Target, dephospho-CoA kinase: MKPKIIGLTGGIGSGKSTIAGYFAALDIPVYIADDEAKKILFMPHVVKELIAIFGNDILTEGIPDKAKIAALVFNNPEQLAKLNSIIHPKVAEHFKDWVLQNSGKLFVIKETAILFESGSYKDCDFIILVTAPTDVRIQRVMNRDGVTREKVLQRIENQWNDQKTIPLSNFVINNIDLESAKEQVVDINNLLKNVINKG

Starting minibinder: DDDDVSEELRERYFMLLFLKIFLESILDDLNNTFNPTNDDGDDDGDPDDDDDDDDDDDDDDDDFKAFLKKILDTVDKNIAEAKKALEKQ

Predicted starting complex, target first:
Amino acid sequence: MKPKIIGLTGGIGSGKSTIAGYFAALDIPVYIADDEAKKILFMPHVVKELIAIFGNDILTEGIPDKAKIAALVFNNPEQLAKLNSIIHPKVAEHFKDWVLQNSGKLFVIKETAILFESGSYKDCDFIILVTAPTDVRIQRVMNRDGVTREKVLQRIENQWNDQKTIPLSNFVINNIDLESAKEQVVDINNLLKNVINKG
Amino acid sequence: DDDDVSEELRERYFMLLFLKIFLESILDDLNNTFNPTNDDGDDDGDPDDDDDDDDDDDDDDDDFKAFLKKILDTVDKNIAEAKKALEKQ
Repeated sequence: MKPKIIGLTGGIGSGKSTIAGYFAALDIPVYIADDEAKKILFMPHVVKELIAIFGNDILTEGIPDKAKIAALVFNNPEQLAKLNSIIHPKVAEHFKDWVLQNSGKLFVIKETAILFESGSYKDCDFIILVTAPTDVRIQRVMNRDGVTREKVLQRIENQWNDQKTIPLSNFVINNIDLESAKEQVVDINNLLKNVINKG
Repeated sequence: DDDDVSEELRERYFMLLFLKIFLESILDDLNNTFNPTNDDGDDDGDPDDDDDDDDDDDDDDDDFKAFLKKILDTVDKNIAEAKKALEKQ
């Protein structure tokens, strides 16, 4: 039986990775799409495609060099499109296979920062949005990344805002206090089990 | 065709957001790979080895982190431009 797919997302500084960890602690399978995309760079057949398109210059000691790849694509739309054409299908295939490996589970979680912006939310059965007050998000990002408040505001503005994302979400977690966030995760887990078992 | 232009703009916006996530994950890995192995405090802080992050990690990692932060600033600008272009469609 195919598990239900629960999308988990949140804007920068919302703490979506912390929330994903709380679900994982409840023995819910969680697919961290952003981490898996990073690992895919090093798969042998992907490395062959990268070399075929970008040449050997992206390697250091035979291994893809993240810095060289970043430098190649960061301000070059054509090179970025080439990289995405290799990576994006591989992540999609990997996720599909991962879901099949969890076919005995009631539901699984797909966590990604760009769930809404990529359109992949349309493929999810339910959506969990992690939120936090803007000032909390700003302080978290400033502490984490060492960037100015103005740069954090620009990054927040670069994403879809709550007015657009909340109406598309089935559940919203307010991640201000860690103990309250854990309780919200437990409550949502119980609600999901009830809704899915009854449907 | 206007539909083709809008789709190209949406793809650019998505690709830049994905690139930003990729770059942030690299920066996070660099921040996490240095670990303060004076973790226990039971290691009485040998004065002859008081700091292992001395020369090879600090210099190269700090330069690369600074490079990544500059790249992220450029990507954030490009995302803002792509989002504005898409909103004008």

All structures and binding outcomes here are computational predictions, not measurements.

## Design 1

E24R+I71V+K83H alters both binder helices. Glu24 grazes target Arg155, Ile71 rests on target Phe74, and Lys83 hydrogen-bonds to the backbone of target Glu157 and Gln159 while lying against Asn158. The modelled interface deteriorates sharply from the starting baseline, and no reliable binding mode emerges. Lost hydrogen bonds, reduced packing and repulsion between arginines could each contribute.

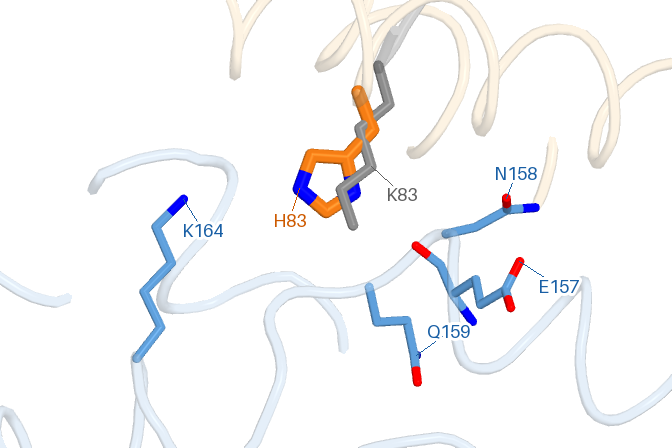
K83H near target Glu157, Asn158, Gln159 and Lys164, with the old side chain gray, the new one orange and target residues blue. In every panel, a dashed line is a polar contact in that particular model; only those that persist from model to model count as bonds in the text.

## Design 2

K83Q alone replaces the lysine that bonds to the target backbone at Glu157 and Gln159. It is computed to be highly unfavorable, leaving the binder's placement uncertain. Glutamine can donate hydrogen bonds but probably lacks the reach and positive charge needed here. Losing Lys83 could therefore also account for design 1.

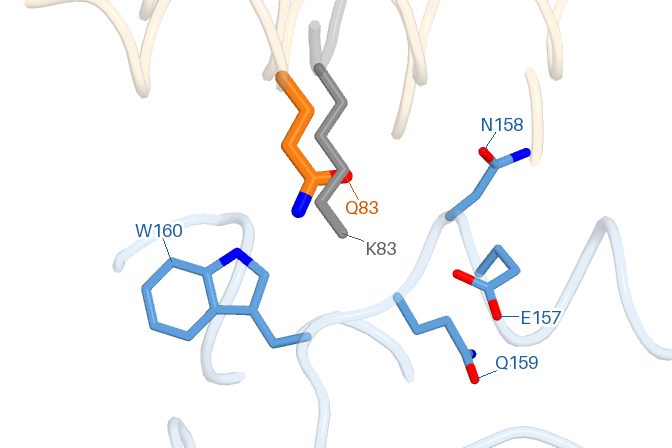
K83Q with target Glu157, Asn158, Gln159 and Trp160.

## Design 3

In L17T+K69E+A80M, Leu17 starts against target Ile114 and Glu117, Lys69 has no persistent contact, and Ala80 brushes target Gln154 and Asn158. The combination is expected to reduce affinity. Thr17 retains only Ile114, and Met80 remains peripheral. Binder Ile21 loses Ile114, while binder Arg10 approaches the like-charged target Lys122. Reduced nonpolar packing at position 17 is a plausible cause, though it is not isolated.

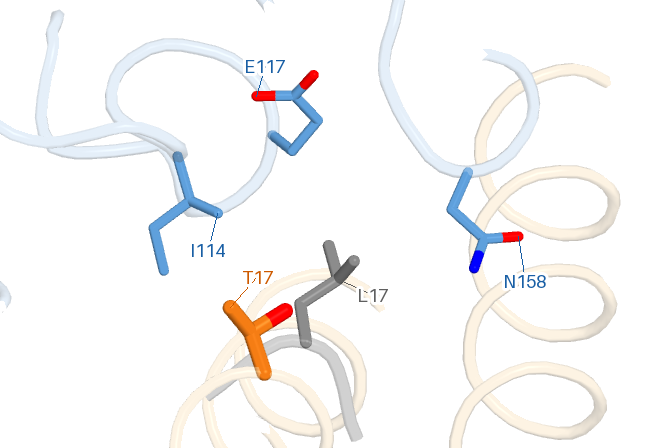
L17T with target Ile114, Glu117 and Asn158.

## Design 4

R12E+M15V+L16A changes Arg12, which skims target Pro77, and two residues that cover target Leu80. Of these, Met15 also reaches Ala81 and Asn84. The modelled interface deteriorates severely, with no dependable bound structure. Shortening both neighbors may leave Leu80 poorly covered, although the charge reversal could also matter.

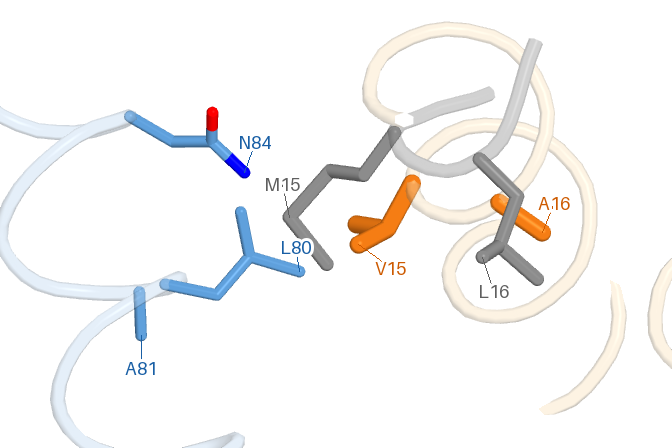
M15V+L16A with target Leu80, Ala81 and Asn84.

## Design 5

Y13D+L19V+L72K replaces Tyr13, which lies against target Glu117 and hydrogen-bonds to the Asn158 backbone, and Leu19, which contacts target Val73, Phe74 and Leu80. Leu72 has no stable target partner. A large reduction in affinity is expected, and the complex cannot be modelled reliably. Aspartate may be repelled by Glu117, valine offers less hydrophobic surface, and Lys72 might disturb the binder's own packing.

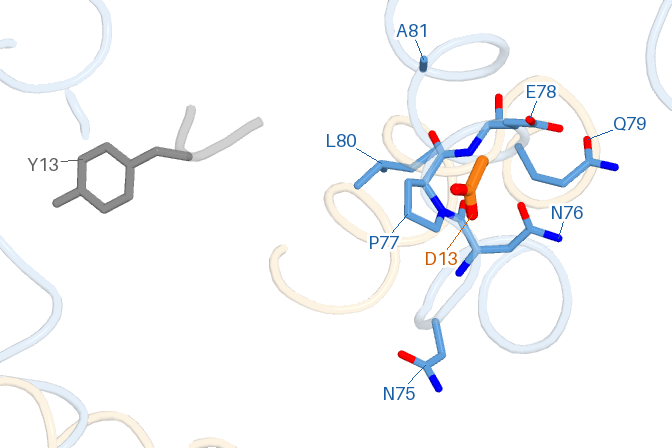
Y13D overlaid on the baseline pose, with target residues Asn75 through Ala81.

## Design 6

K20E reverses the charge of a binder lysine that sits against target Arg155. The modelled interface improves, and this design becomes the baseline. Glu20 forms a salt bridge with Arg155, and binder Glu24 now does too. Replacing repulsion with attraction likely outweighs the packing lost by binder Phe18 and Leu23.

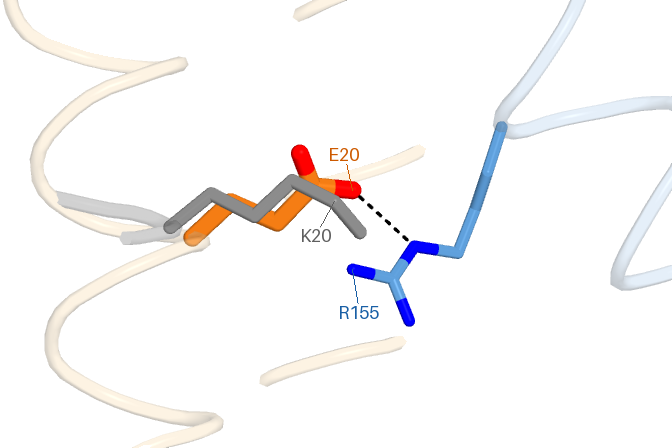
K20E beside target Arg155.

## Design 7

Y13L+E20R+L23F changes Tyr13, which contacts target Glu117, Trp160 and the Asn158 backbone, and Glu20, the new partner of target Arg155. Leu23 only grazes target Ala70. The set is computed to be strongly unfavorable and yields no trustworthy pose. Arg20 presumably restores repulsion, but the starting design tolerates a positive charge there. Loss of the tyrosine hydroxyl, shared with design 5, or the bulk of Phe23 may add to the damage.

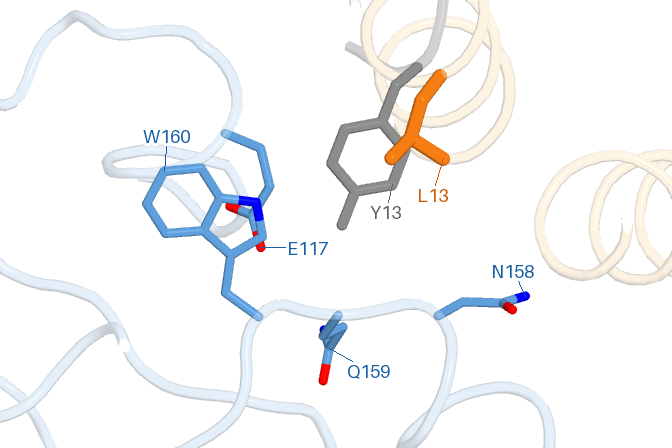
Y13L with target Glu117, Asn158, Gln159 and Trp160.

## Design 8

I21T+I26T+F64T places threonine at three nonpolar positions. Ile21 contacts target Asp34 and Ile114, Ile26 meets target Lys66, and Phe64 meets target Ala67. Expected affinity is essentially unchanged, so the baseline stands. Thr21 keeps Asp34 and Thr26 keeps Lys66. Thr64 makes little contact, but binder Leu68 now covers Ala67, which may compensate.

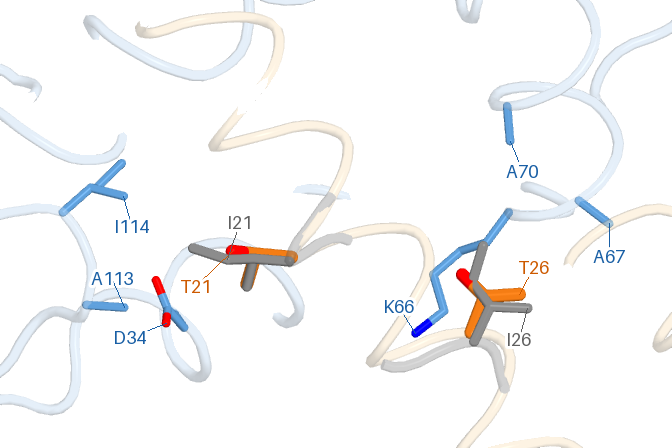
I21T+I26T with target Asp34, Lys66, Ala67, Ala70, Ala113 and Ile114.

## Design 9

F14V+F18S+D29E removes two aromatic rings and lengthens an acid in the first helix. Phe14 lies against target His88 and Ser118, Phe18 against target Ala37 and Ile114, and Asp29 pairs with target Lys66. The substitutions are expected to enhance affinity, and all three enter the baseline. Glu29 bridges both target Lys38 and Lys66, plausibly through its longer reach. Val14 keeps only Ser118, Ser18 hardly contacts the target, and some packing elsewhere is lost. The rings appear dispensable, but the gain cannot be assigned to one substitution.

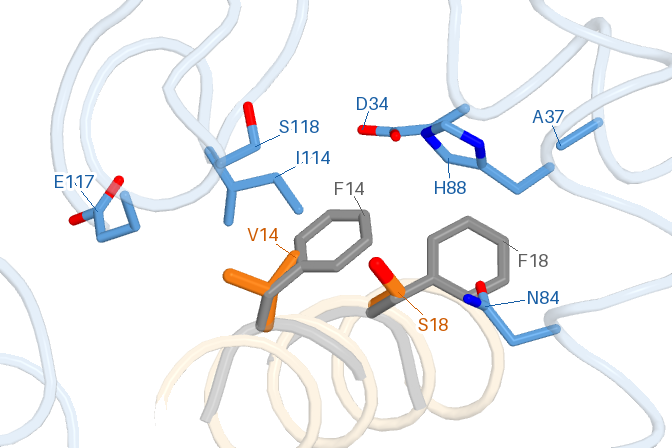
F14V+F18S with target Asp34, Ala37, Asn84, His88, Ile114, Glu117 and Ser118.

## Design 10

E20D+D73S+D76G alters three binder acids. Glu20 pairs with target Arg155 and Asp73 with target Lys151, while Asp76 rests on Arg155 and makes a backbone hydrogen bond to target Asn158. The modelled interface neither improves nor deteriorates appreciably, and the baseline is retained. Asp20 preserves its salt bridge and Gly76 the backbone bond. Ser73 loses the Lys151 pairing, possibly offset by a new salt bridge between binder Glu24 and target Arg144.

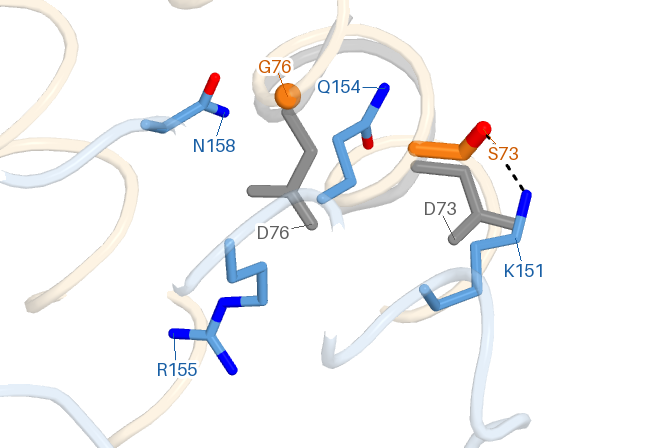
D76G+D73S with target Lys151, Gln154, Arg155 and Asn158.

## Design 11

E24D+D53A+D76V shortens Glu24, a salt-bridge partner of target Arg155, and replaces Asp76, which contacts Arg155 and Asn158. Asp53 lies in a binder loop without lasting target contact. The combination is computed to be favorable and becomes the baseline. Asp24 keeps the salt bridge, and Val76 retains the backbone bond while packing against both Arg155 and target Gln154. Binder Phe22 and Phe67 regain target Leu41 and Ala71, respectively. Valine may suit the aliphatic stems of Gln154 and Arg155, which glycine cannot cover, although its effect is not tested alone.

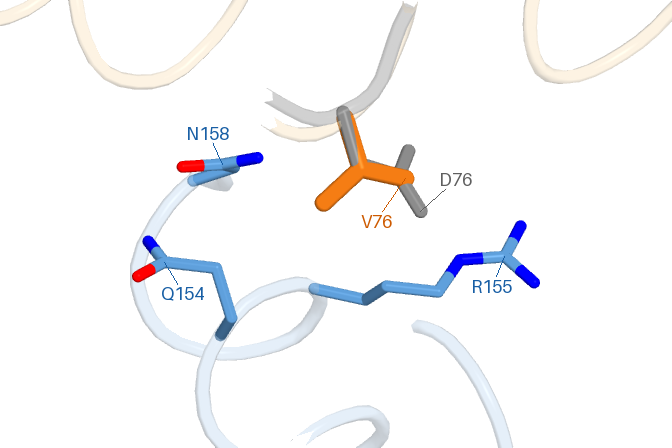
D76V with target Gln154, Arg155 and Asn158.

## Design 12

M15D puts an acid where methionine spans target Leu80, Ala81 and Asn84. The substitution is computed to be neutral and is not kept. Asp15 loses Ala81 but still touches Leu80 and hydrogen-bonds to Asn84, apparently trading packing for a polar interaction. This tolerance suggests that losing methionine is not the main problem in design 4.

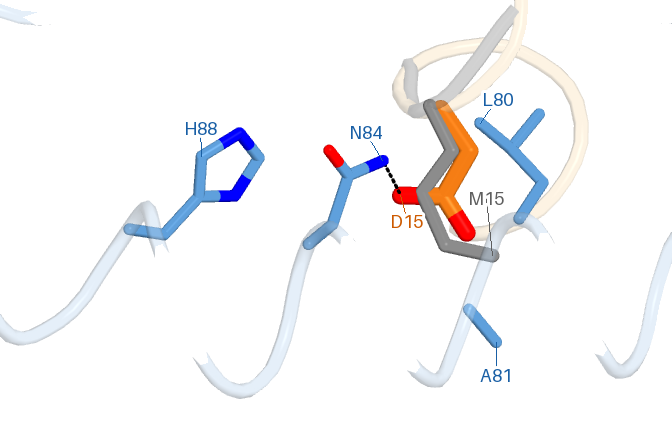
M15D with target Leu80, Ala81, Asn84 and His88.

## Design 13

M15D+I26T+N78F revisits binder Met15, on target Leu80, Ala81 and Asn84, and Ile26, on target Lys66. It also replaces Asn78, which hydrogen-bonds to target Asn75. Little change in affinity is expected, and the baseline stays. Asp15 again bonds to Asn84, and Thr26 keeps Lys66. Phe78 lies against target Phe74 and Asn75, perhaps making up for the lost hydrogen bond.

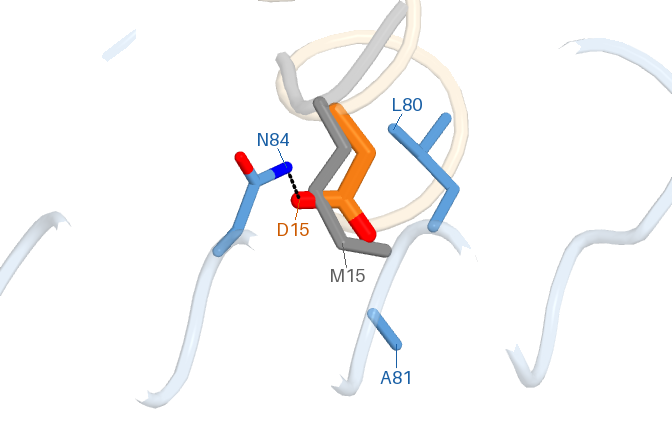
M15D with target Leu80, Ala81 and Asn84.

## Design 14

D28H removes a binder acid close to the like-charged target Asp145. The modelled interface is about as good as before, so the substitution is not adopted. His28 finds no lasting partner, and binder Asp24 now sits near Asp145. The repulsion may simply have moved, or may be minor.

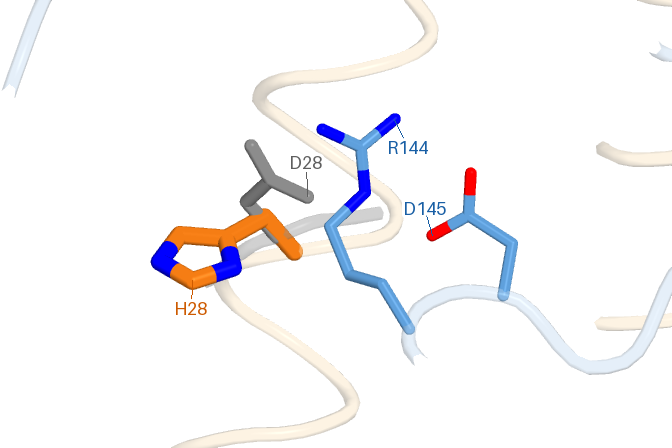
D28H with target Arg144 and Asp145.

## Design 15

D1S+D28H+G45A combines replacement of Asp28, near target Asp145, with changes at two binder loop positions lacking persistent target contact. The set is computed to be roughly neutral, leaving the baseline in place. None of the new residues engages the target steadily, and binder Asp24 again approaches Asp145. Binder Leu23 gains target Ala70 without evident benefit.

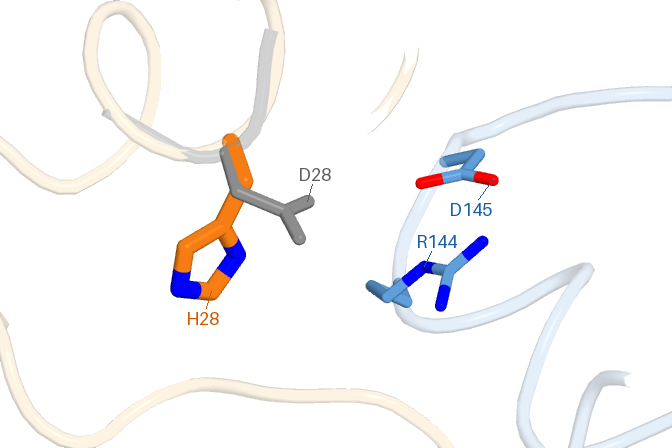
D28H with target Arg144 and Asp145.

## What the predictions favor

Design 11 is the best overall, carrying F14V+F18S+K20E+E24D+D29E+D53A+D76V. Its modelled interface is confidently placed and greatly improved over the start.

Final minibinder: DDDDVSEELRERYVMLLSLEIFLDSILDELNNTFNPTNDDGDDDGDPDDDDDADDDDDDDDDDFKAFLKKILDTVVKNIAEAKKALEKQ

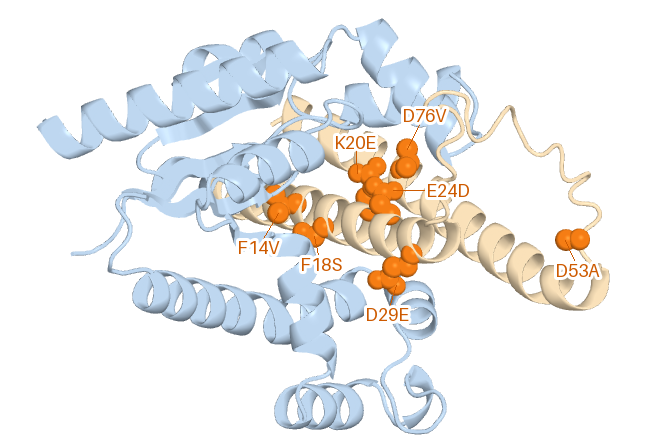
The final complex, with the target pale blue, the binder pale orange and side chains that differ from the start as orange spheres.

The predictions favor binder acids facing the target's basic residues: positions 20 and 24 at Arg155, and glutamate at 29 between Lys38 and Lys66. The clearest single-substitution evidence supports an acid at 20 and retention of Lys83, which bonds to the target backbone at Glu157 and Gln159.

Combined substitutions give less direct support for keeping binder Tyr13 at target Glu117 and Asn158, Leu17 on Ile114, and Leu16, Leu19 and Ile71 on the hydrophobic patch of Val73, Phe74 and Leu80. A compact nonpolar residue at binder position 76 appears to suit target Gln154 and Arg155. Binder positions 14 and 18 need no aromatic ring, and 15, 21, 26, 28, 64, 73 and 78 tolerate the replacements tried.

The predictions argue against placing positive charge beside target Arg155, replacing binder Lys83 or Tyr13, and shortening the leucines that cover the target's hydrophobic surfaces.